Biochemist: The target is a carboxymuconolactone decarboxylase from an unclassified Streptomyces, and its sequence, which may be one domain of the protein, is: MSARTAAAVALLKESPETLDGFLKLSAIFESTTLDPHSRETVVLTVAERHQCHLCVDMHEAKMAALGPAPDAERLAAVRTFTLRVLASSGAVSDEDLAAFAKAGYTRRNALEVVLGVGTYTLSTFANRLTRAA
The starting binder, a 65-residue minibinder and our first reference, is: DEEADEEDDELIEFLEATLEMYAELMADPSNSRVARRNAARQYRQTRRALAVVIRRKRRRRRAAQ

Predicted structure:
Amino acid sequence: MSARTAAAVALLKESPETLDGFLKLSAIFESTTLDPHSRETVVLTVAERHQCHLCVDMHEAKMAALGPAPDAERLAAVRTFTLRVLASSGAVSDEDLAAFAKAGYTRRNALEVVLGVGTYTLSTFANRLTRAA
Amino acid sequence: DEEADEEDDELIEFLEATLEMYAELMADPSNSRVARRNAARQYRQTRRALAVVIRRKRRRRRAAQ
């Protein structure tokens, strides 16, 4: 697998603009008001939904490096909301928004979830493109 | 188990290749300061993830002995 992994990384580098875009978007996402565990939960959820097993494994390792989460129920809520965003192409219900708010997330956080979904769909699709093709 | 070791080996290779990519971006003066800073941030996060994967692989191997 090392040759295929090396080829995948090299292929992503063939579009410096795409890589630069990801680096900029991910830096912006990391500066949002979502806490680090919430941010990794969004990213992990995107990776799982797009079926990138290496992305999932990598972000599980990144989540573990953050240490224990203080509020598992809150993280379950942002995971659920992220899944609803993905399933509806952004057209979540009022009920979905209310459940997200009840868990302590803001309307600003809902838009930051959208930012995370876009950013990590980019990287997830790029990784899958180089393997699935 | 053997399947978990193979999965960790694949992930380690992916993370090591990713680290090389970011290191190259950080070292290239033709890249902007912002681009190099963003690559350095990703490098550090990826390095921490790699450490987690290496540690869990070592723990699994010790438990199997």
């Amino acid at each position: 697998m090392s040759a295929r992994t090396a080829a995948a990384v090299a292929l992503l580098k063939e579009s410096p603009e795409t890589l630069d875009g990801f680096l900029k978007l991910s830096a912006i996402f990391e500066s949002t008001t979502l806490d680090p565990h919430s941010r990794e939960t969004v990213v992990l959820t995107v990776a799982e939904r797009h079926q990138c097993h290496l992305c999932v494994d990598m972000h599980e390792a990144k989540m573990a490096a953050l240490g224990p989460a203080p509020d598992a129920e809150r993280l379950a809520a942002v995971r659920t909301f992220t899944l609803r965003v993905l399933a509806s192409s952004g057209a979540v219900s009022d009920e979905d928004l209310a459940a997200f708010a009840k868990a302590g997330y803001t309307r600003r956080n809902a838009l930051e979830v959208v930012l995370g979904v876009g950013t990590y769909t980019l990287s997830t699709f790029a990784n899958r493109l180089t393997r699935a093709a | 188990d053997e399947e978990a070791d193979e999965e960790d080996d694949e992930l380690i290779e992916f993370l090591e290749a990713t680290l090389e990519m970011y290191a190259e971006l950080m070292a290239d003066p033709s890249n902007s300061r912002v681009a190099r800073r963003n690559a350095a941030r990703q490098y550090r996060q990826t390095r921490r993830a790699l450490a987690v994967v290496i540690r869990r692989k070592r723990r699994r191997r010790r438990a199997a002995q």
The structures here are computed models, and each effect on binding is a computed judgement of how well the modelled interface scores, not a measurement. The first mutant is Thr46Tyr. Thr46 is on the binder's helix 2 and only grazes the target's Lys62. Is this substitution predicted to make a better binder?

Structural biologist: No, it's predicted to be no different, so the reference stays. Tyr46 does lie against the target's Met58 and Lys62, as a larger aromatic side chain can. Elsewhere, though, binder Arg41 loses its salt bridge with target Glu30. The new packing may simply be offset by that loss.

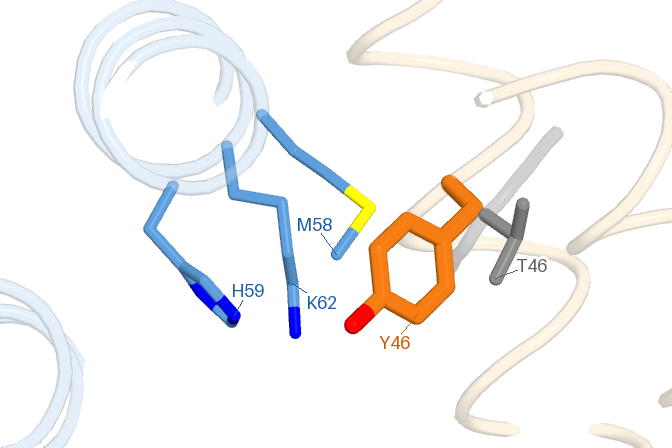
Close-up of Thr46Tyr, with the old side chain in gray, the new one in orange and the target's Met58, His59 and Lys62 in blue. Each close-up shows one of several predicted models, with close polar atoms joined by dashes; only those that persist from model to model count as bonds in the text.

Biochemist: Next is Glu24Leu on helix 1. Glu24 forms a salt bridge with the target's Lys13. What's the predicted binding outcome?

Structural biologist: No meaningful shift, so the reference is unchanged. Leu24 has no charge to offer Lys13 and finds no steady contact of its own. Binder Glu13 also loses its hold on the target's Ser2. The contacts alone would suggest a penalty, so they don't explain the neutral result. The Lys13 salt bridge seems to add little to the predicted affinity.

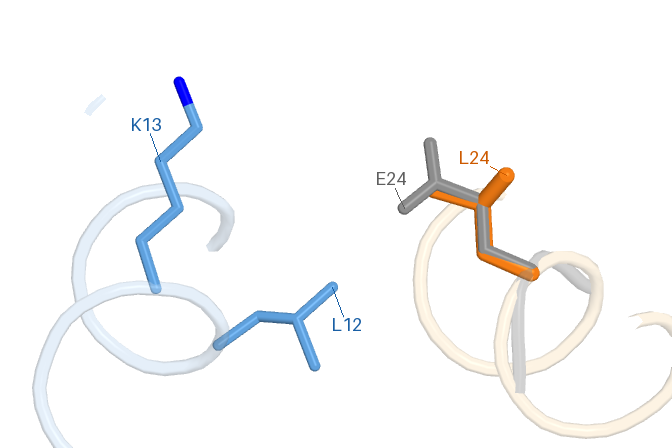
Close-up of Glu24Leu beside the target's Leu12 and Lys13.

Biochemist: Now Leu11His. Leu11, on helix 1, packs against Leu54, Asp57 and Met58 of the target. How would you classify the effect on predicted affinity: enhancing, neutral or detrimental?

Structural biologist: Detrimental, by the model's estimate, so Leu11 stays. His11 still touches Leu54, reaches His53 and hydrogen-bonds to Asp57, but it gives up Met58. A likely reason is that a polar ring suits the greasy part of this site less well than leucine does, and one hydrogen bond doesn't make up for it.

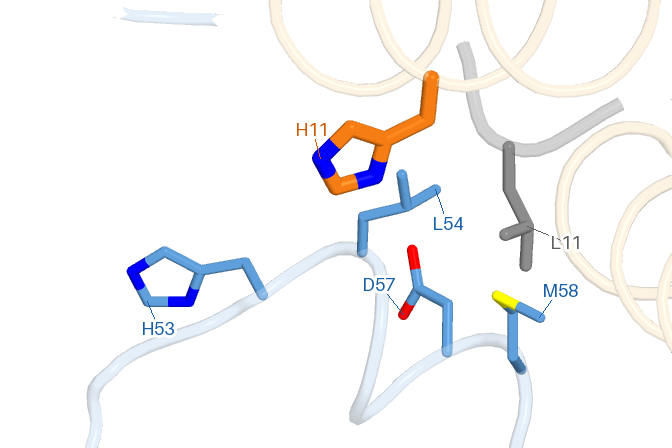
Close-up of Leu11His with the target's His53, Leu54, Asp57 and Met58.

Biochemist: The next mutant is a triple, Leu11Ala/Arg41Ser/Val52Thr. Leu11 has the contacts just described. On helix 2, Arg41 forms a salt bridge with target Glu30, and Val52 packs on Ala61 and Ala65. Is this a better binder?

Structural biologist: No, it's predicted to be a much worse one, and the reference is kept. Ala11 just brushes Asp57, and Ser41 is barely in contact with Glu30. Thr52 still packs, now on Ala64 and Ala65. The probable cause is lost reach, since alanine and serine are both much smaller than what they replace. The three changes came together, so the drop can't be pinned on any one.

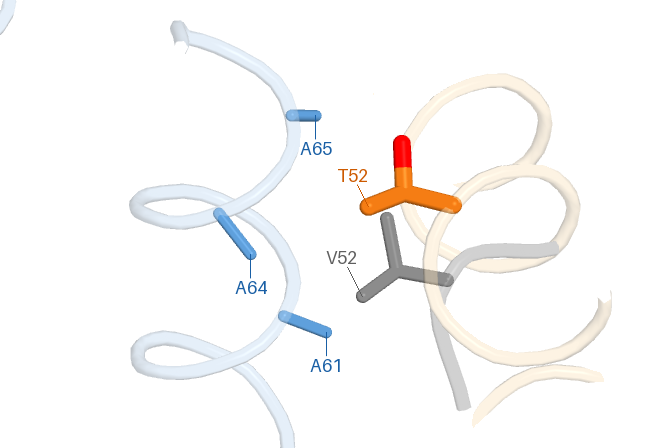
Close-up of Val52Thr, one of the three substitutions, near the target's Ala61, Ala64 and Ala65.

Biochemist: Another triple: Leu11Phe/Ala49Trp/Val52Ile. Ala49 sits on helix 2 against the target's Ala61 and Lys62, and the other two contact the residues already named. What's the predicted outcome?

Structural biologist: A large reduction, so none of the three is carried forward. The model can't settle on a placement for this mutant, so there are no new contacts to read. All three side chains are bigger than the originals, and crowding is a plausible cause, most of all where tryptophan replaces alanine. That remains a guess, and the blame can't be divided.

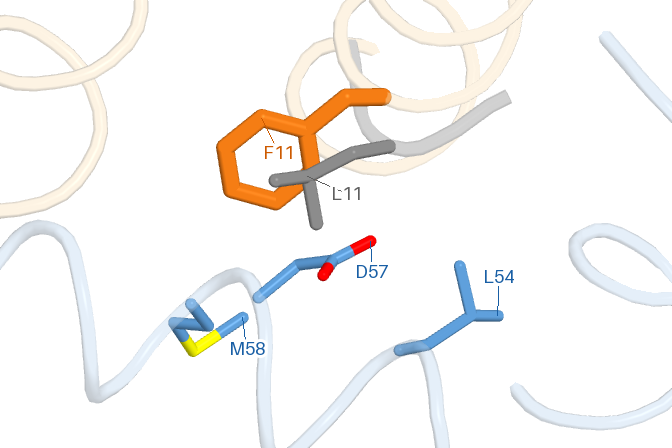
Close-up of Leu11Phe, one of the three substitutions, near the target's Leu54, Asp57 and Met58.

Biochemist: Tyr22Phe is a single change on helix 1. Tyr22 packs on the target's Leu23. Enhancing, neutral or detrimental?

Structural biologist: Neutral, as predicted, and the reference stays put. Phe22 packs on Leu23 just as tyrosine did. The substitution removes only a hydroxyl, and that group made no hydrogen bond to the target in the model, so the aromatic ring probably does the work here.

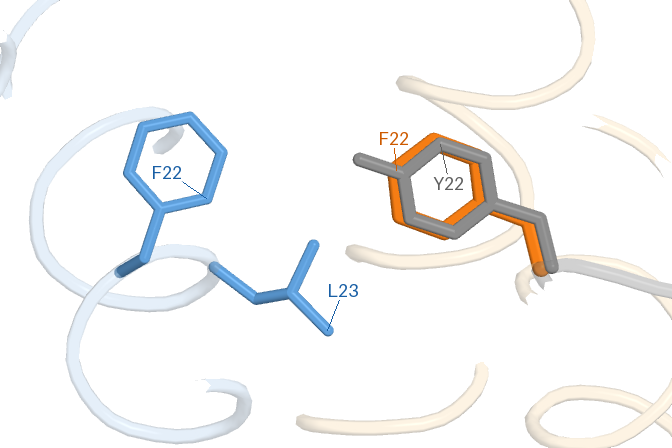
Close-up of Tyr22Phe with the target's Phe22 and Leu23.

Biochemist: On helix 2, Gln42Asn. Gln42 packs on target Leu23 and hydrogen-bonds to target Ser26. Does the shorter amide make a better binder?

Structural biologist: No, a worse one by prediction, so Gln42 remains. Asn42 comes close to Leu23 and Ser26 without engaging either properly. Asparagine carries the same amide on a side chain one carbon shorter, so the likely problem is reach rather than chemistry.

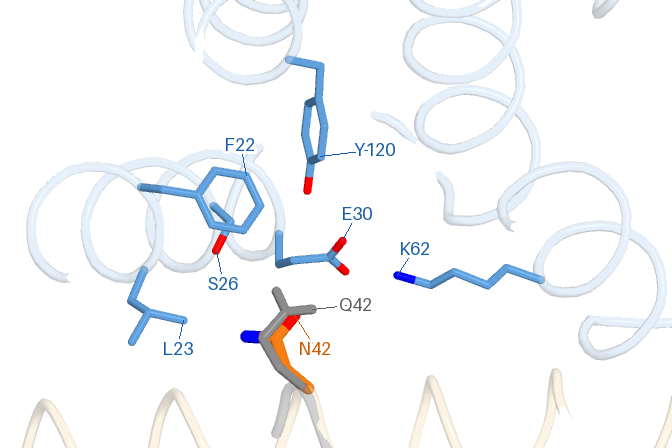
Close-up of Gln42Asn among the target's Phe22, Leu23, Ser26, Glu30, Lys62 and Tyr120.

Biochemist: Glu7Arg reverses a charge near the start of helix 1. Glu7 has no steady contact with the target. What does the prediction say about binding?

Structural biologist: An improvement, and this mutant becomes the new reference. Arg7 forms a salt bridge with the target's Asp57. The inference is simple: a negative side chain near an aspartate had nothing to pair with, while a positive one does.

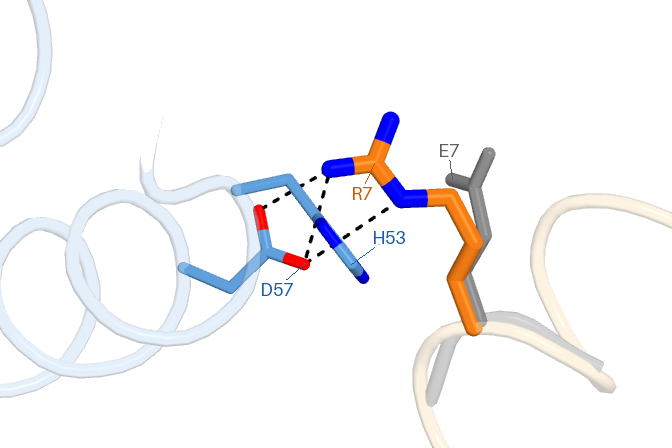
Close-up of Glu7Arg with the target's His53 and Asp57.

Biochemist: Starting from that Arg7 reference, take Glu10Asp/Met21Phe/Ala49Met. Glu10 now forms a salt bridge with target Arg4, Met21 packs on Leu19, and Ala49 still sits on Ala61 and Lys62. How do you classify it?

Structural biologist: Strongly detrimental, in the model's view, so the Arg7 reference stands. Again the model finds no reliable placement, so the contacts can't say why. Methionine is much bulkier than alanine, so crowding at position 49 is possible, but nothing here separates it from the other two changes.

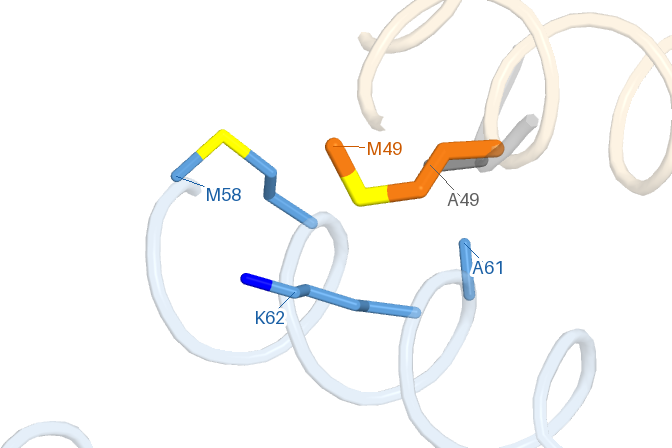
Close-up of Ala49Met, one of the three substitutions, near the target's Met58, Ala61 and Lys62.

Biochemist: Back to position 11 with a single change, Leu11Ile. Leu11 still packs on Leu54, Asp57 and Met58. Is the isoleucine version expected to bind better?

Structural biologist: No, much worse, so leucine is retained. Ile11 keeps Asp57 but loses Leu54 and Met58. The two side chains have the same atoms and are equally greasy, so the difference probably lies in shape: isoleucine branches closer to the backbone. Binder Glu13 also loses its contacts with the target's Met1 and Ser2.

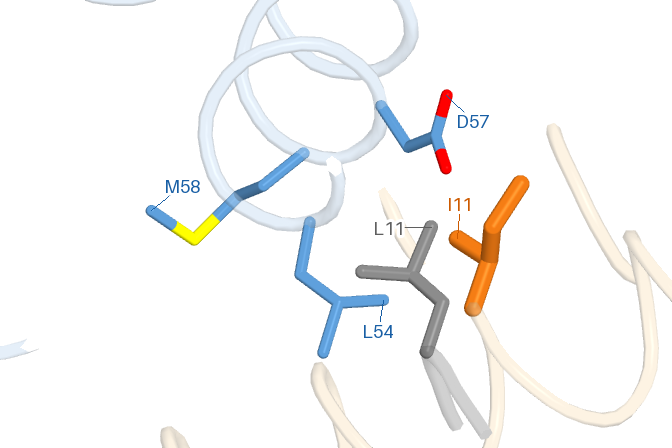
Close-up of Leu11Ile with the target's Leu54, Asp57 and Met58.

Biochemist: Next, Arg7Ile/Glu13Pro/Leu25Val, all on helix 1. Arg7 has its salt bridge with Asp57. Glu13 hydrogen-bonds to the backbone of target Met1 and Ser2 and packs on both, and on Thr5. Leu25 packs on Leu19. What's the predicted outcome?

Structural biologist: No meaningful shift, and the reference is not replaced. Ile7 packs on Asp57 without the salt bridge, Pro13 keeps only Met1, and Val25 hardly reaches Leu19. Binder Glu10 does gain packing on Leu54, and Ala17 on Val9. The lost contacts look larger than the gains, so the even result isn't well explained, and the three effects can't be separated.

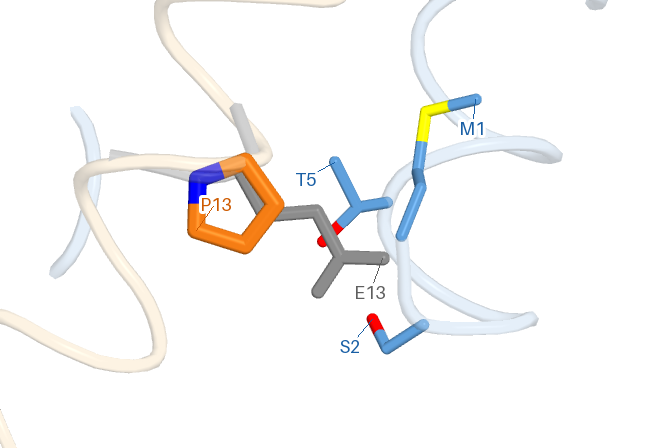
Close-up of Glu13Pro, one of the three substitutions, with the target's Met1, Ser2 and Thr5.

Biochemist: Another helix 1 triple: Leu11Tyr/Glu13Asp/Phe14Tyr. Phe14 packs on target Leu54 and Met58, and Leu11 and Glu13 touch what they did before. Enhancing, neutral or detrimental?

Structural biologist: Detrimental, and by a wide margin in the prediction, so the reference holds. The model offers no dependable pose, so there are no new contacts to interpret. Two of the changes put a polar hydroxyl beside greasy target residues, which may hurt, but the shared result can't show which substitution matters.

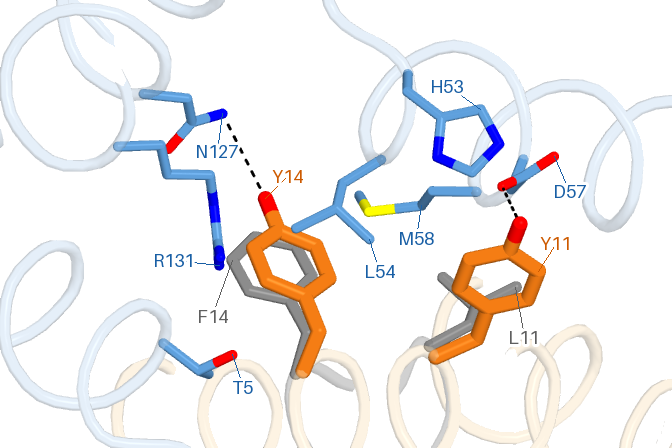
Close-up of Leu11Tyr and Phe14Tyr near the target's Thr5, His53, Leu54, Asp57, Met58, Asn127 and Arg131.

Biochemist: Ala39Glu is a single change on helix 2. Ala39 lies near the target's Leu23 with little real contact. Does glutamate there improve the predicted binder?

Structural biologist: No, it's predicted to be worse, and Ala39 stays. Glu39 touches Leu23 no better than alanine did. Around it, Leu25 loses Leu19, Asn38 trades Leu23 for Ala27, and Arg41 loses its salt bridge with Glu30. A charged side chain next to a greasy leucine is a likely poor match.

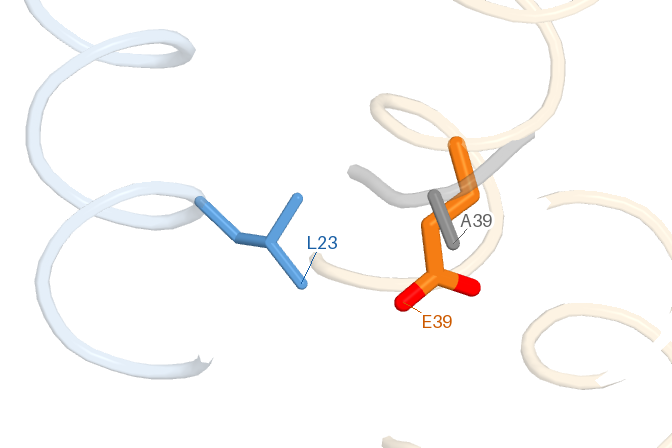
Close-up of Ala39Glu beside the target's Leu23.

Biochemist: Now Leu15Met/Thr18His/Ala35Val. On helix 1, Leu15 packs on target Met58 and Thr18 has no steady contact. On helix 2, Ala35 is only loosely near Asp20. What's the binding outcome?

Structural biologist: A predicted improvement, and all three changes enter the new reference. Met15 keeps Met58, His18 now packs on it too, and Val35 packs on Leu23 and Lys24. More side chain surface against the target is the likely benefit, though the three can't be ranked against one another. It comes despite Glu13 losing its grip on Met1 and Ser2.

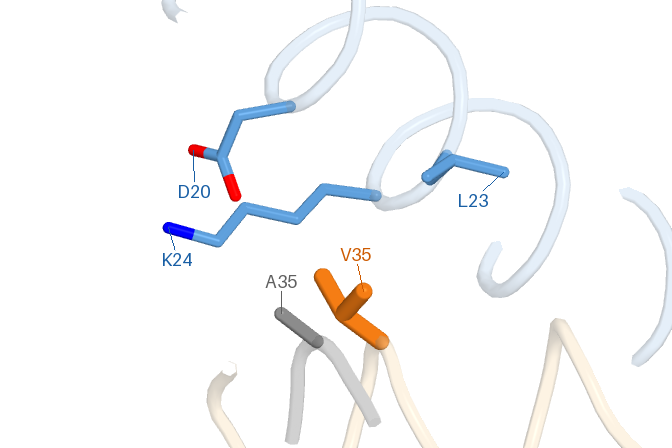
Close-up of Ala35Val, one of the three substitutions, with the target's Asp20, Leu23 and Lys24.

Biochemist: On that updated reference, Glu10Gln. Glu10 forms a salt bridge with target Arg4 and packs on Leu54. How is predicted affinity affected?

Structural biologist: It's neutral, so glutamate is kept. Gln10 has no charge to pair with Arg4 and only skims Leu54. Since losing both contacts costs nothing noticeable, this salt bridge is probably a minor contributor in the model.

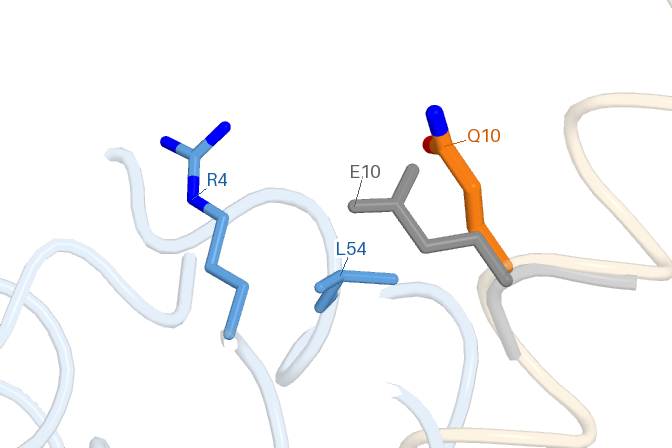
Close-up of Glu10Gln with the target's Arg4 and Leu54.

Biochemist: Then Asp9Ala/Gln45Arg/Arg60Ser. Asp9 and Arg60 make no steady contact, while Gln45, on helix 2, hydrogen-bonds to target Glu30. Is this a better binder?

Structural biologist: No, a worse one according to the prediction, and the reference is unchanged. Arg45 forms salt bridges with Glu30 and Glu40, but it also sits close to Lys62, another positive charge. That repulsion may offset the gain. Glu10 also loses Arg4, and Leu25 and Val35 lose Leu23. Ala9 and Ser60 still touch nothing steadily, but their share of the result can't be ruled out.

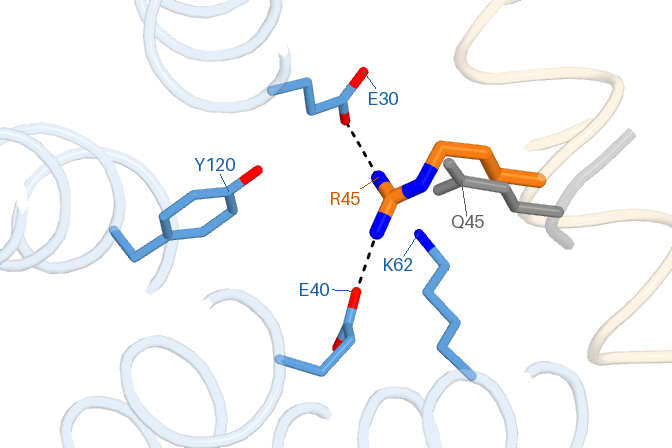
Close-up of Gln45Arg, one of the three substitutions, among the target's Glu30, Glu40, Lys62 and Tyr120.

Biochemist: Which design is the overall best, and what does it say about this target?

Structural biologist: The best is the starting binder with Glu7Arg and Leu15Met/Thr18His/Ala35Val, predicted to bind better than the start: DEEADERDDELIEFMEAHLEMYAELMADPSNSRVVRRNAARQYRQTRRALAVVIRRKRRRRRAAQ

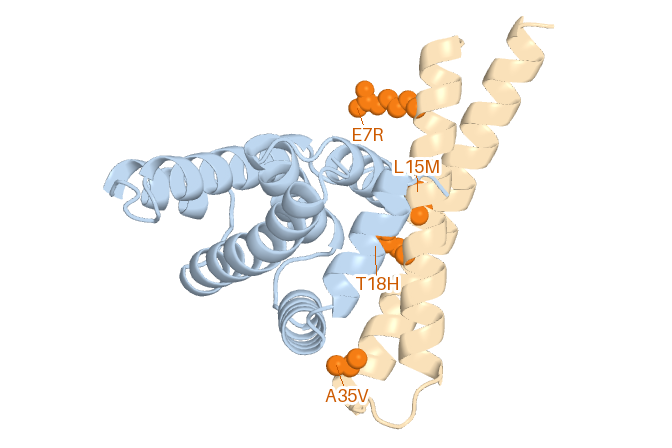
The whole final complex, with the target in pale blue, the binder in pale orange and the side chains that differ from the start as orange spheres.

Biochemist: So what does this target want from a binder?

Structural biologist: On helix 1, the predictions favor leucine at position 11, against Asp57 and Met58. Histidine and isoleucine each fail there alone, and alanine, phenylalanine and tyrosine appear only in groups that fail. They also favor a positive side chain at position 7, facing Asp57, though a grouped change to isoleucine came out even. Met15 and His18 against Met58, with Val35 against Leu23 and Lys24, are favored as a set.

On helix 2, position 42 needs glutamine's length, and position 39 is better small and uncharged. Caution is sensible with larger side chains at 49, near Ala61 and Lys62, and with added positive charge at 45, near Lys62, but both were tried only in groups. Positions 10, 22, 24 and 46 each tolerated the single change tried, so they look like places with some freedom. The broader lesson is that a new contact helps only if the rest of the interface keeps its own.